# Tuning a minibinder against CheW

The target is the chemotaxis protein CheW, from the Terrabacteria group.

Target sequence: MENQIVVFKLGREFYGVEIAAVEGIIKMQAITSVPKSPEFVEGVTNLRGTVLPVVDMRKRFGLPAAEETKETRIIVVEMNGLTVGMVVDAVNEVLRVPVEDIEPPSPMVATVDSAFITGIAKVSDRLIILLDLAKVLTLHEQAELTALPAG

Starting minibinder: GREIVQMTKKELLEKLKKEMGDEFDEDEIIKILEYLSIDKKGKVLISADYDEKNKEVELDIYFSYEDKEKIEKLYKKYEKYFEKVILEELNQ

The predicted pose of the binder on its target:
């Protein structure tokens, strides 16, 4: 059995989400700031008539800020029943990873809180930190995203 | 603007066959589609940057690679047909 994983980059680390949660990957587009939103929320964006919140994943994980480049992407995911855009440094590839090649989270190989992690995949010479999208946002943060203006 | 393509592999294959006519190479097109990623709902993982003024698209396509160079070369051979089919879908 294999999982298909969308691999993306934040800083020097590689992360992955299961493709089953991914609704699309787009280039950066205009994001409308929302007053009183959490710091990691960039704002909202309009995608084909649907307004969705956009989360800066570097800020969410407490990583140093970075400027947008031509490689910056928004990964549109379903997260706890919400459609959310995740701003990431780059989307590298989609990998087919056998489930037996996914190891349990280890604090020695991951810099982010292990609560966000379902496992570690080792592919070639890279470690890919597999995210648990159900745990990336707290219940309070989920409520804040639901309260943002939506078209 | 940016669009997420709402097509299955089957729909994409049928539209490519129709658009390509005599130039349709089933083995090569099926090979490309074999590596094309899909979401849980069976829709292809393709987004488009649609230029409505010039009626053009630029596609952002994500393949599940074993041999990146080989699949990308094969896709490039048919890229204009993929663009045409997706452009027509976006205009509906």

Nothing here has been measured in a lab: every structure and every effect on binding is a model's prediction.

## 1. R2G/I38V/S64Y

Does R2G/I38V/S64Y weaken or strengthen the binder's association with CheW? It is predicted to strengthen it.

In a binder loop, Y64 keeps the serine's hydrogen bond to target Q4 and adds packing against Q4, V94 and R96. On the first strand, G2 gives up the arginine's contacts with target K27, M28 and Q29 for a backbone hydrogen bond to Q29. Loop residue V38, like the isoleucine before it, only grazes target I19. Elsewhere, binder D49 now rests against target K27, and binder Y62 hydrogen-bonds to target R73.

The broad new tyrosine ring is a plausible contributor, but the mutations arrive together. This mutant becomes the parent, the design on which further mutations are made.

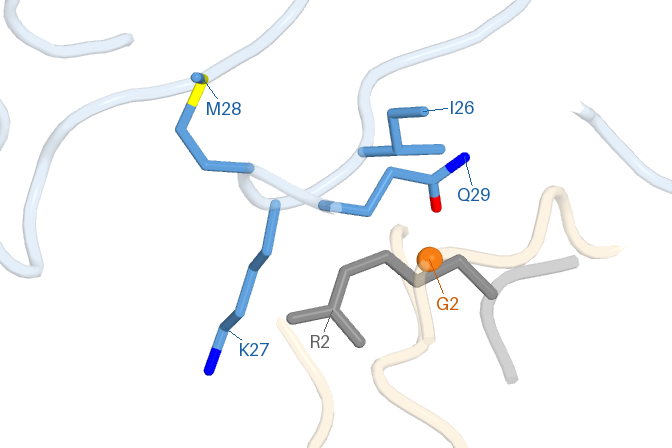
R2G, with the old residue in gray, the new one in orange, and target I26, K27, M28 and Q29 in blue. Here and below, any dashes link polar atoms that lie close in one sampled model; only those that persist from model to model count as bonds in the text.

## 2. D60Y

Does D60Y bind more poorly than the parent, or at least as well? More poorly, by prediction.

D60, on the binder's third strand, forms a salt bridge with target R73. With tyrosine there, the binder cannot be placed reliably. A small acid probably suits this positively charged spot better than a bulky neutral ring, and the parent stays.

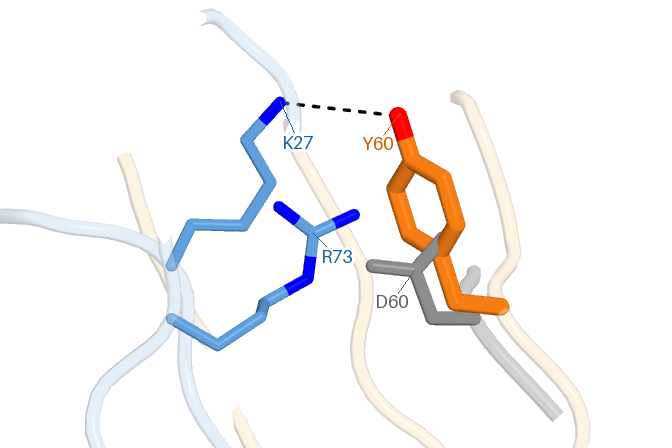
D60Y beside target K27 and R73.

## 3. S47N/Y64S/K68R

How does binding shift, if at all, with S47N/Y64S/K68R? Predicted binding shifts sharply downward.

In the parent, S47 on the second strand hydrogen-bonds to the backbone of target I25, and binder Y64 covers target Q4, V94 and R96. K68, on the binder's third helix, hydrogen-bonds to the backbone of target N92 and forms a salt bridge with E93. The mutant has no dependable bound structure, so the loss cannot be assigned to any one mutation. None is kept.

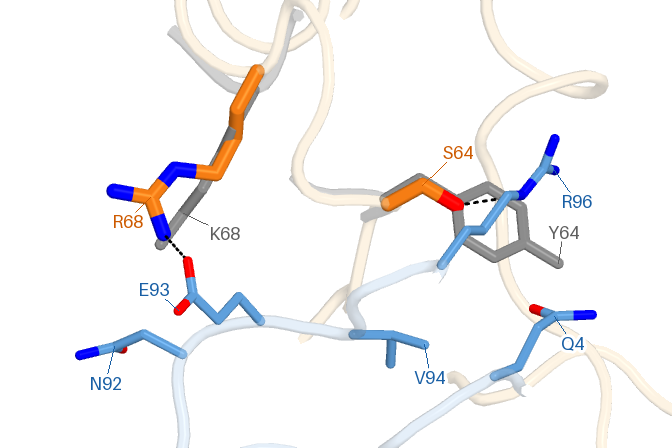
Y64S and K68R with target Q4, N92, E93, V94 and R96.

## 4. E3Q/E66K

In which direction, if any, does E3Q/E66K move binding? Downward: it is expected to deteriorate.

Binder E3, on the first strand, pairs with target R48, while binder E66, in a loop, pairs with target R96. Both salt bridges disappear. Q3 merely brushes target I26 and R48, and K66 finds no lasting partner. A new backbone hydrogen bond from binder I4 to target R48 apparently cannot make up for the poorer charge match, so the parent stands.

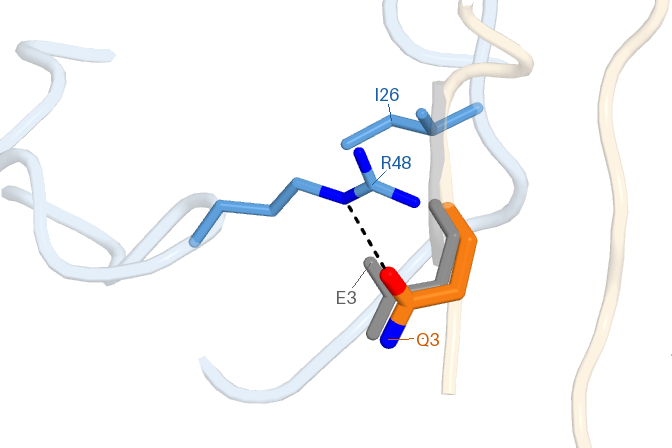
E3Q near target I26 and R48.

## 5. V38N/L45H/E66H

Does V38N/L45H/E66H loosen or tighten the association? The prediction is a much looser one.

These are all binder loop positions. In the parent, V38 lightly touches target I19, L45 sits against target I19 and I25, and E66 pairs with target R96. No trustworthy arrangement emerges for the mutant, which is dropped. Putting polar groups against a greasy patch while removing a salt bridge could explain this, though the effects cannot be separated.

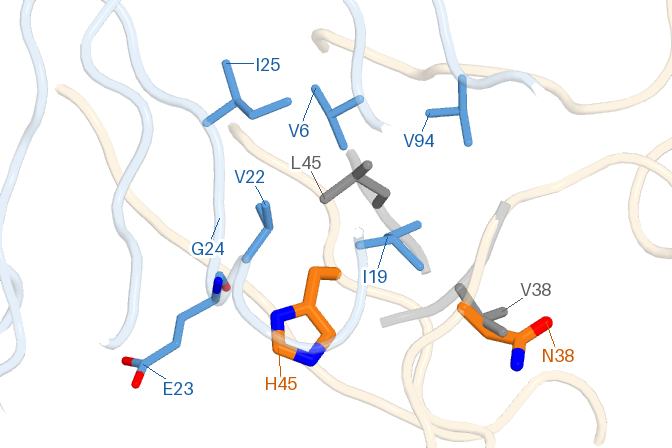
L45H and V38N among target residues including I19, V22, E23 and I25.

## 6. F63Y

Is F63Y a poorer binder than the parent, or does it hold its own? It is computed to be poorer.

This binder loop residue makes a backbone-to-backbone hydrogen bond with target V94, with or without the added hydroxyl. The contacts do not explain the decline. F63 stays.

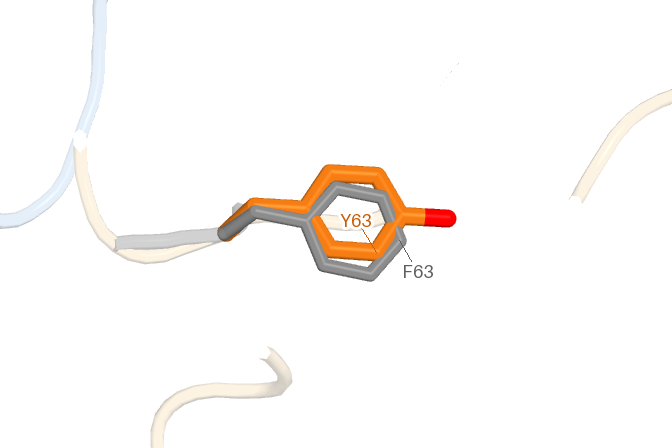
F63Y, with no target residue close enough to be drawn.

## 7. Y62M

What shift in binding, if any, comes with Y62M? A large downward one, in the model.

Binder loop residue Y62 lies against target I25 and V91 and hydrogen-bonds to R73. Methionine is hydrophobic but has neither the flat ring nor the hydroxyl, and the mutant's position on CheW becomes uncertain. Greasiness alone seems insufficient here, so the tyrosine remains.

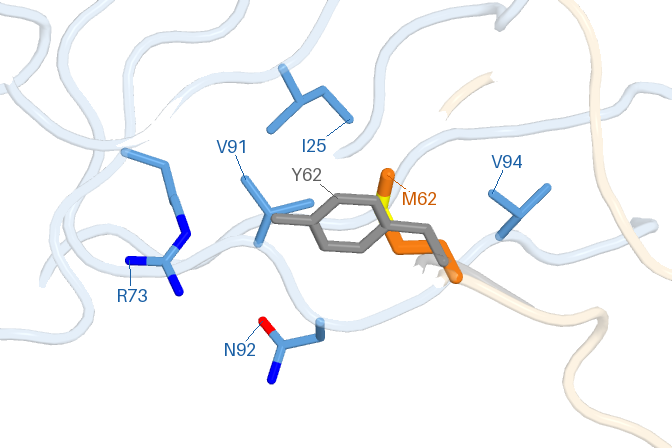
Y62M with target I25, R73, V91, N92 and V94.

## 8. I4L/S37P

Which way, if either, does binding go with I4L/S37P? Upward: predicted binding improves greatly.

Both binder loop positions keep their partners. L4 nestles against target G24, I26 and L47, as the isoleucine does, and P37 takes over the serine's contact with target V94. Leucine may fit more comfortably, or proline may stiffen its loop in a useful shape, but the contacts do not account for the gain and neither mutation can claim it alone. This mutant is the new parent.

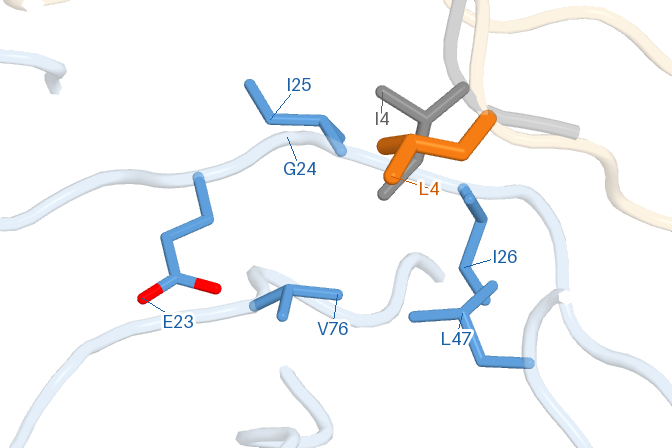
I4L with target residues including G24, I26 and L47.

## 9. Q6Y

Does Q6Y weaken or strengthen the association? It is predicted to do neither.

Glutamine and tyrosine at this binder loop position both just skim target R48. A larger ring presumably offers little when it finds no surface to settle on. The parent keeps Q6.

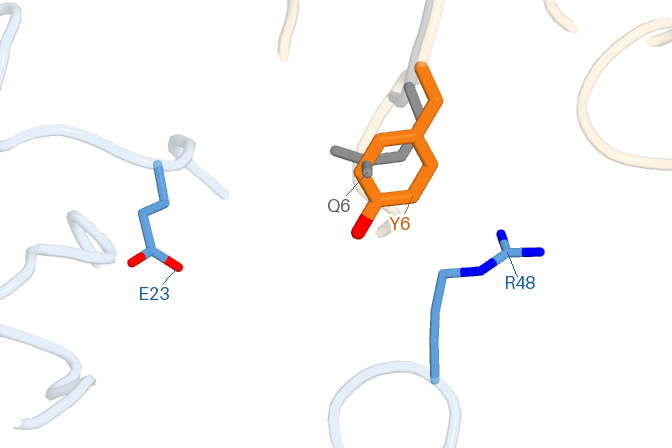
Q6Y near target E23 and R48.

## 10. E3D/L4E/D39E

Does E3D/L4E/D39E bind more poorly than the parent, or at least as well? Modelled binding is comparable.

In this parent, binder E3 only grazes target I26, and D3 is similarly loose against target I25 and I26. Binder E4 loses the leucine's packing with target G24 and L47, keeps I26, and gains a salt bridge to R48. Binder loop residue 39 goes from faint contact with target I19, V22 and E23 to leaning on E23. Gains and losses may cancel, and the parent is retained.

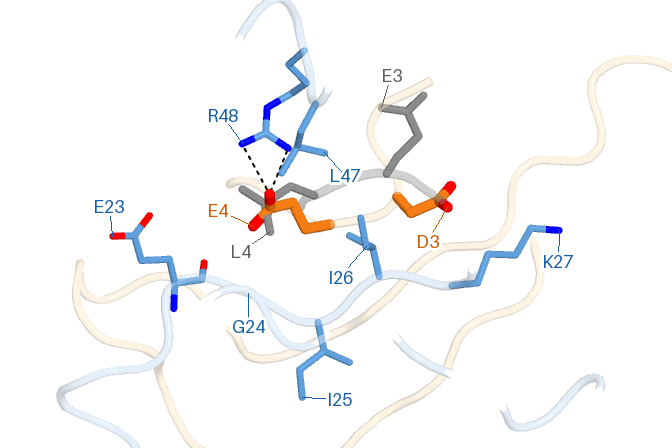
L4E and E3D with target residues including G24, I25, I26, L47 and R48.

## 11. Y62D

How does binding shift, if at all, with Y62D? The computed shift is steeply downward.

Aspartate might in principle pair with target R73, the tyrosine's hydrogen-bond partner, but it has little surface to offer target I25 and V91. No reliable complex is found, and the mutant is set aside. Together with Y62M, this suggests that the site wants packing and a polar tip in the same side chain.

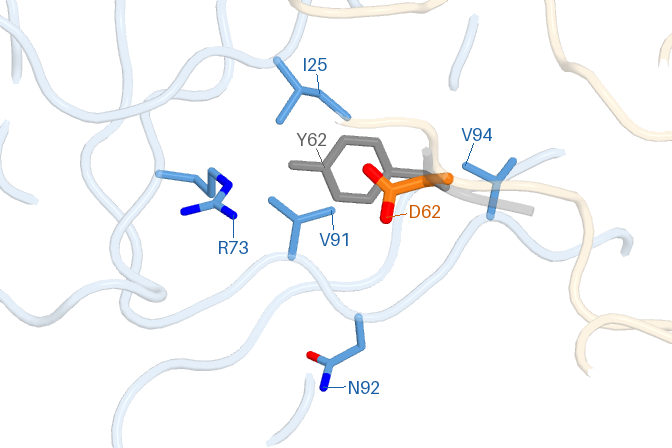
Y62D with target I25, R73, V91, N92 and V94.

## 12. V38I/Y64S

In which direction, if any, does V38I/Y64S take binding? Downward, and by a large predicted margin.

Both mutations restore starting residues. Binder position 38 hardly meets target I19 either way, but S64 loses the tyrosine's hydrogen bond to target Q4 and scarcely reaches Q4, V94 or R96. Its binder neighbours also slip: F63 loses its backbone bond to target V94, E66 its salt bridge to target R96, and K68 its packing against target E93. Binder L45 gains contact with target I19 and G24.

The pattern suggests that Y64 steadies its loop, although it is not changed alone. The parent stays.

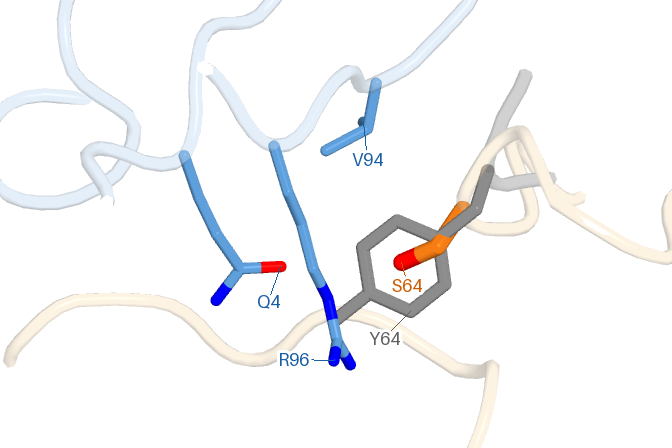
Y64S beside target Q4, V94 and R96.

## 13. I46W/S47I/K68N

Does I46W/S47I/K68N weaken or strengthen the binder's hold? It is expected to weaken it severely.

On the binder's second strand, W46 stays at the fringe of target I25, like the residue it replaces. Binder I47 trades the serine's hydrogen bond to the target backbone for packing against target I25, I26, K27 and R73. Binder N68 lets go of target N92 and E93.

Elsewhere, binder L4 leaves target G24, binder E58 loses its salt bridge to target K27, and binder F63 loses its backbone bond to target V94. The extra bulk may nudge the binder out of place while the shorter N68 removes an anchor. None of these mutations is carried forward.

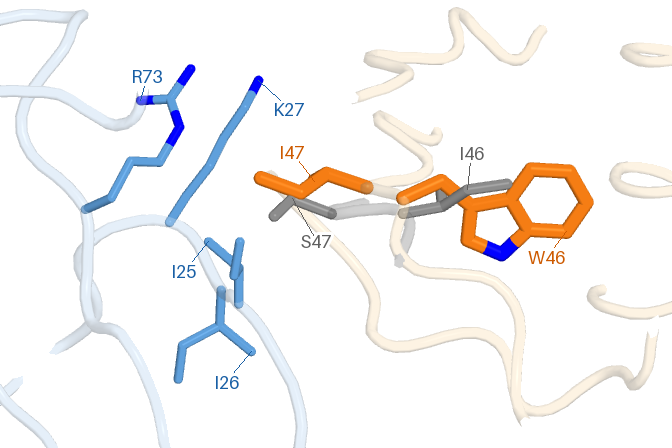
S47I and I46W with target I25, I26, K27 and R73.

## 14. L4E

Is L4E alone a poorer binder than the parent, or does it hold its own? It holds its own, with about the same predicted binding.

Binder E4 loses the leucine's contact with target G24 but still lies against I26 and L47, and it adds a salt bridge and a backbone hydrogen bond to target R48. Glutamate's carbon stem seems to preserve some packing while its polar contacts make up the difference. The parent keeps L4.

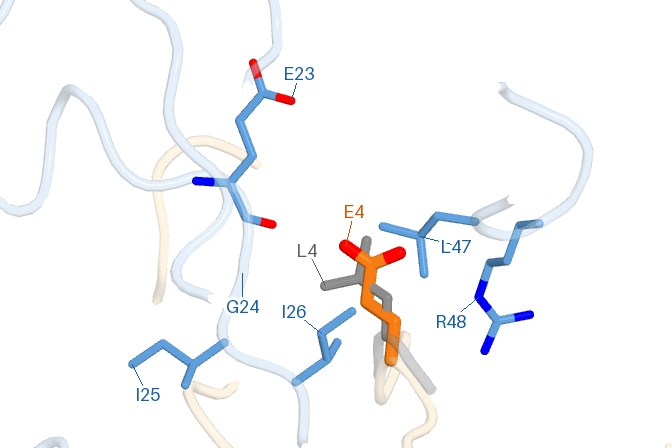
L4E with target residues including G24, I26, L47 and R48.

## 15. D39N

What shift in binding, if any, follows D39N? Predicted binding shifts upward.

Binder D39 hovers at the edge of target I19, V22 and E23, whereas N39 hydrogen-bonds to the backbone of E23. Asparagine is nearly the same size as aspartate, but it can donate a hydrogen bond and has no negative charge to repel the glutamate. Either feature could help, and the mutation is kept.

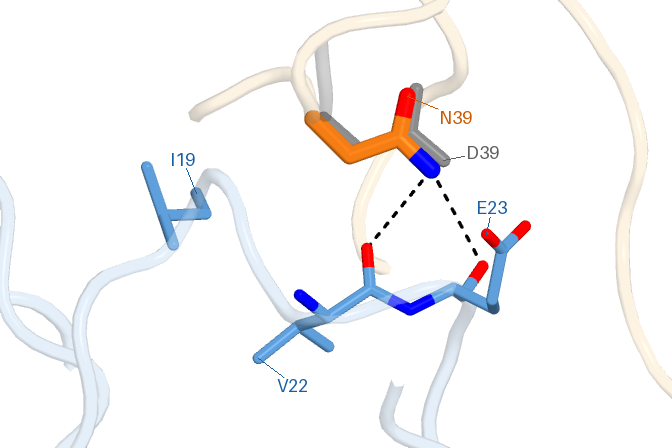
D39N beside target I19, V22 and E23.

## The resulting design and what CheW asks of it

The best design is R2G/I4L/S37P/I38V/D39N/S64Y. It is predicted to bind far better than the start, with a confidently modelled interface.

Final sequence: GGELVQMTKKELLEKLKKEMGDEFDEDEIIKILEYLPVNKKGKVLISADYDEKNKEVELDIYFYYEDKEKIEKLYKKYEKYFEKVILEELNQ

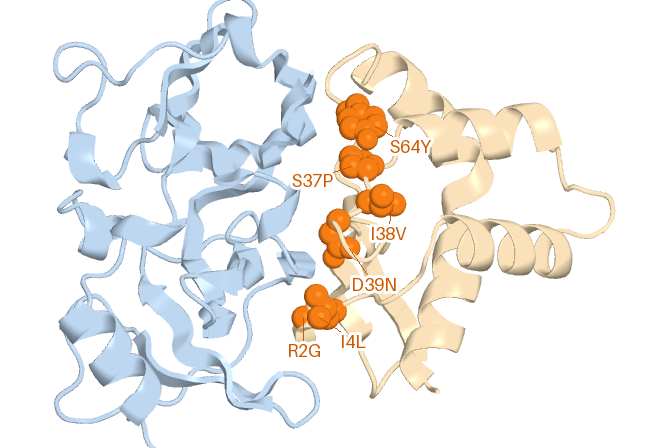
The final complex, with the target in pale blue, the binder in pale orange, and side chains that differ from the start as orange spheres.

The predictions favor tyrosines in the binder loop that runs along target V91 to R96. The clearest case is binder Y62, which combines packing against target I25 and V91 with a hydrogen bond to R73. Binder Y64 appears to play a similar role over target Q4, V94 and R96, though its evidence comes from combined mutations. Binder F63 and Y65 pair their backbones with target V94, and phenylalanine is preferred to tyrosine at 63.

Around that loop, they favor complementary charges: binder acids E3, E58, D60 and E66 facing target R48, K27, R73 and R96, respectively, and binder K68 facing target E93. Near target E23, neutral asparagine is preferred to aspartate at binder position 39. Binder L4 and P37 are favored as a pair, although glutamate serves about equally well at 4.

The predictions argue against replacing either tested tyrosine or stripping away the acids that meet CheW's arginines. Less certainly, since these changes come only in combination, they also discourage a polar residue in place of binder L45 or a larger one in place of binder S47.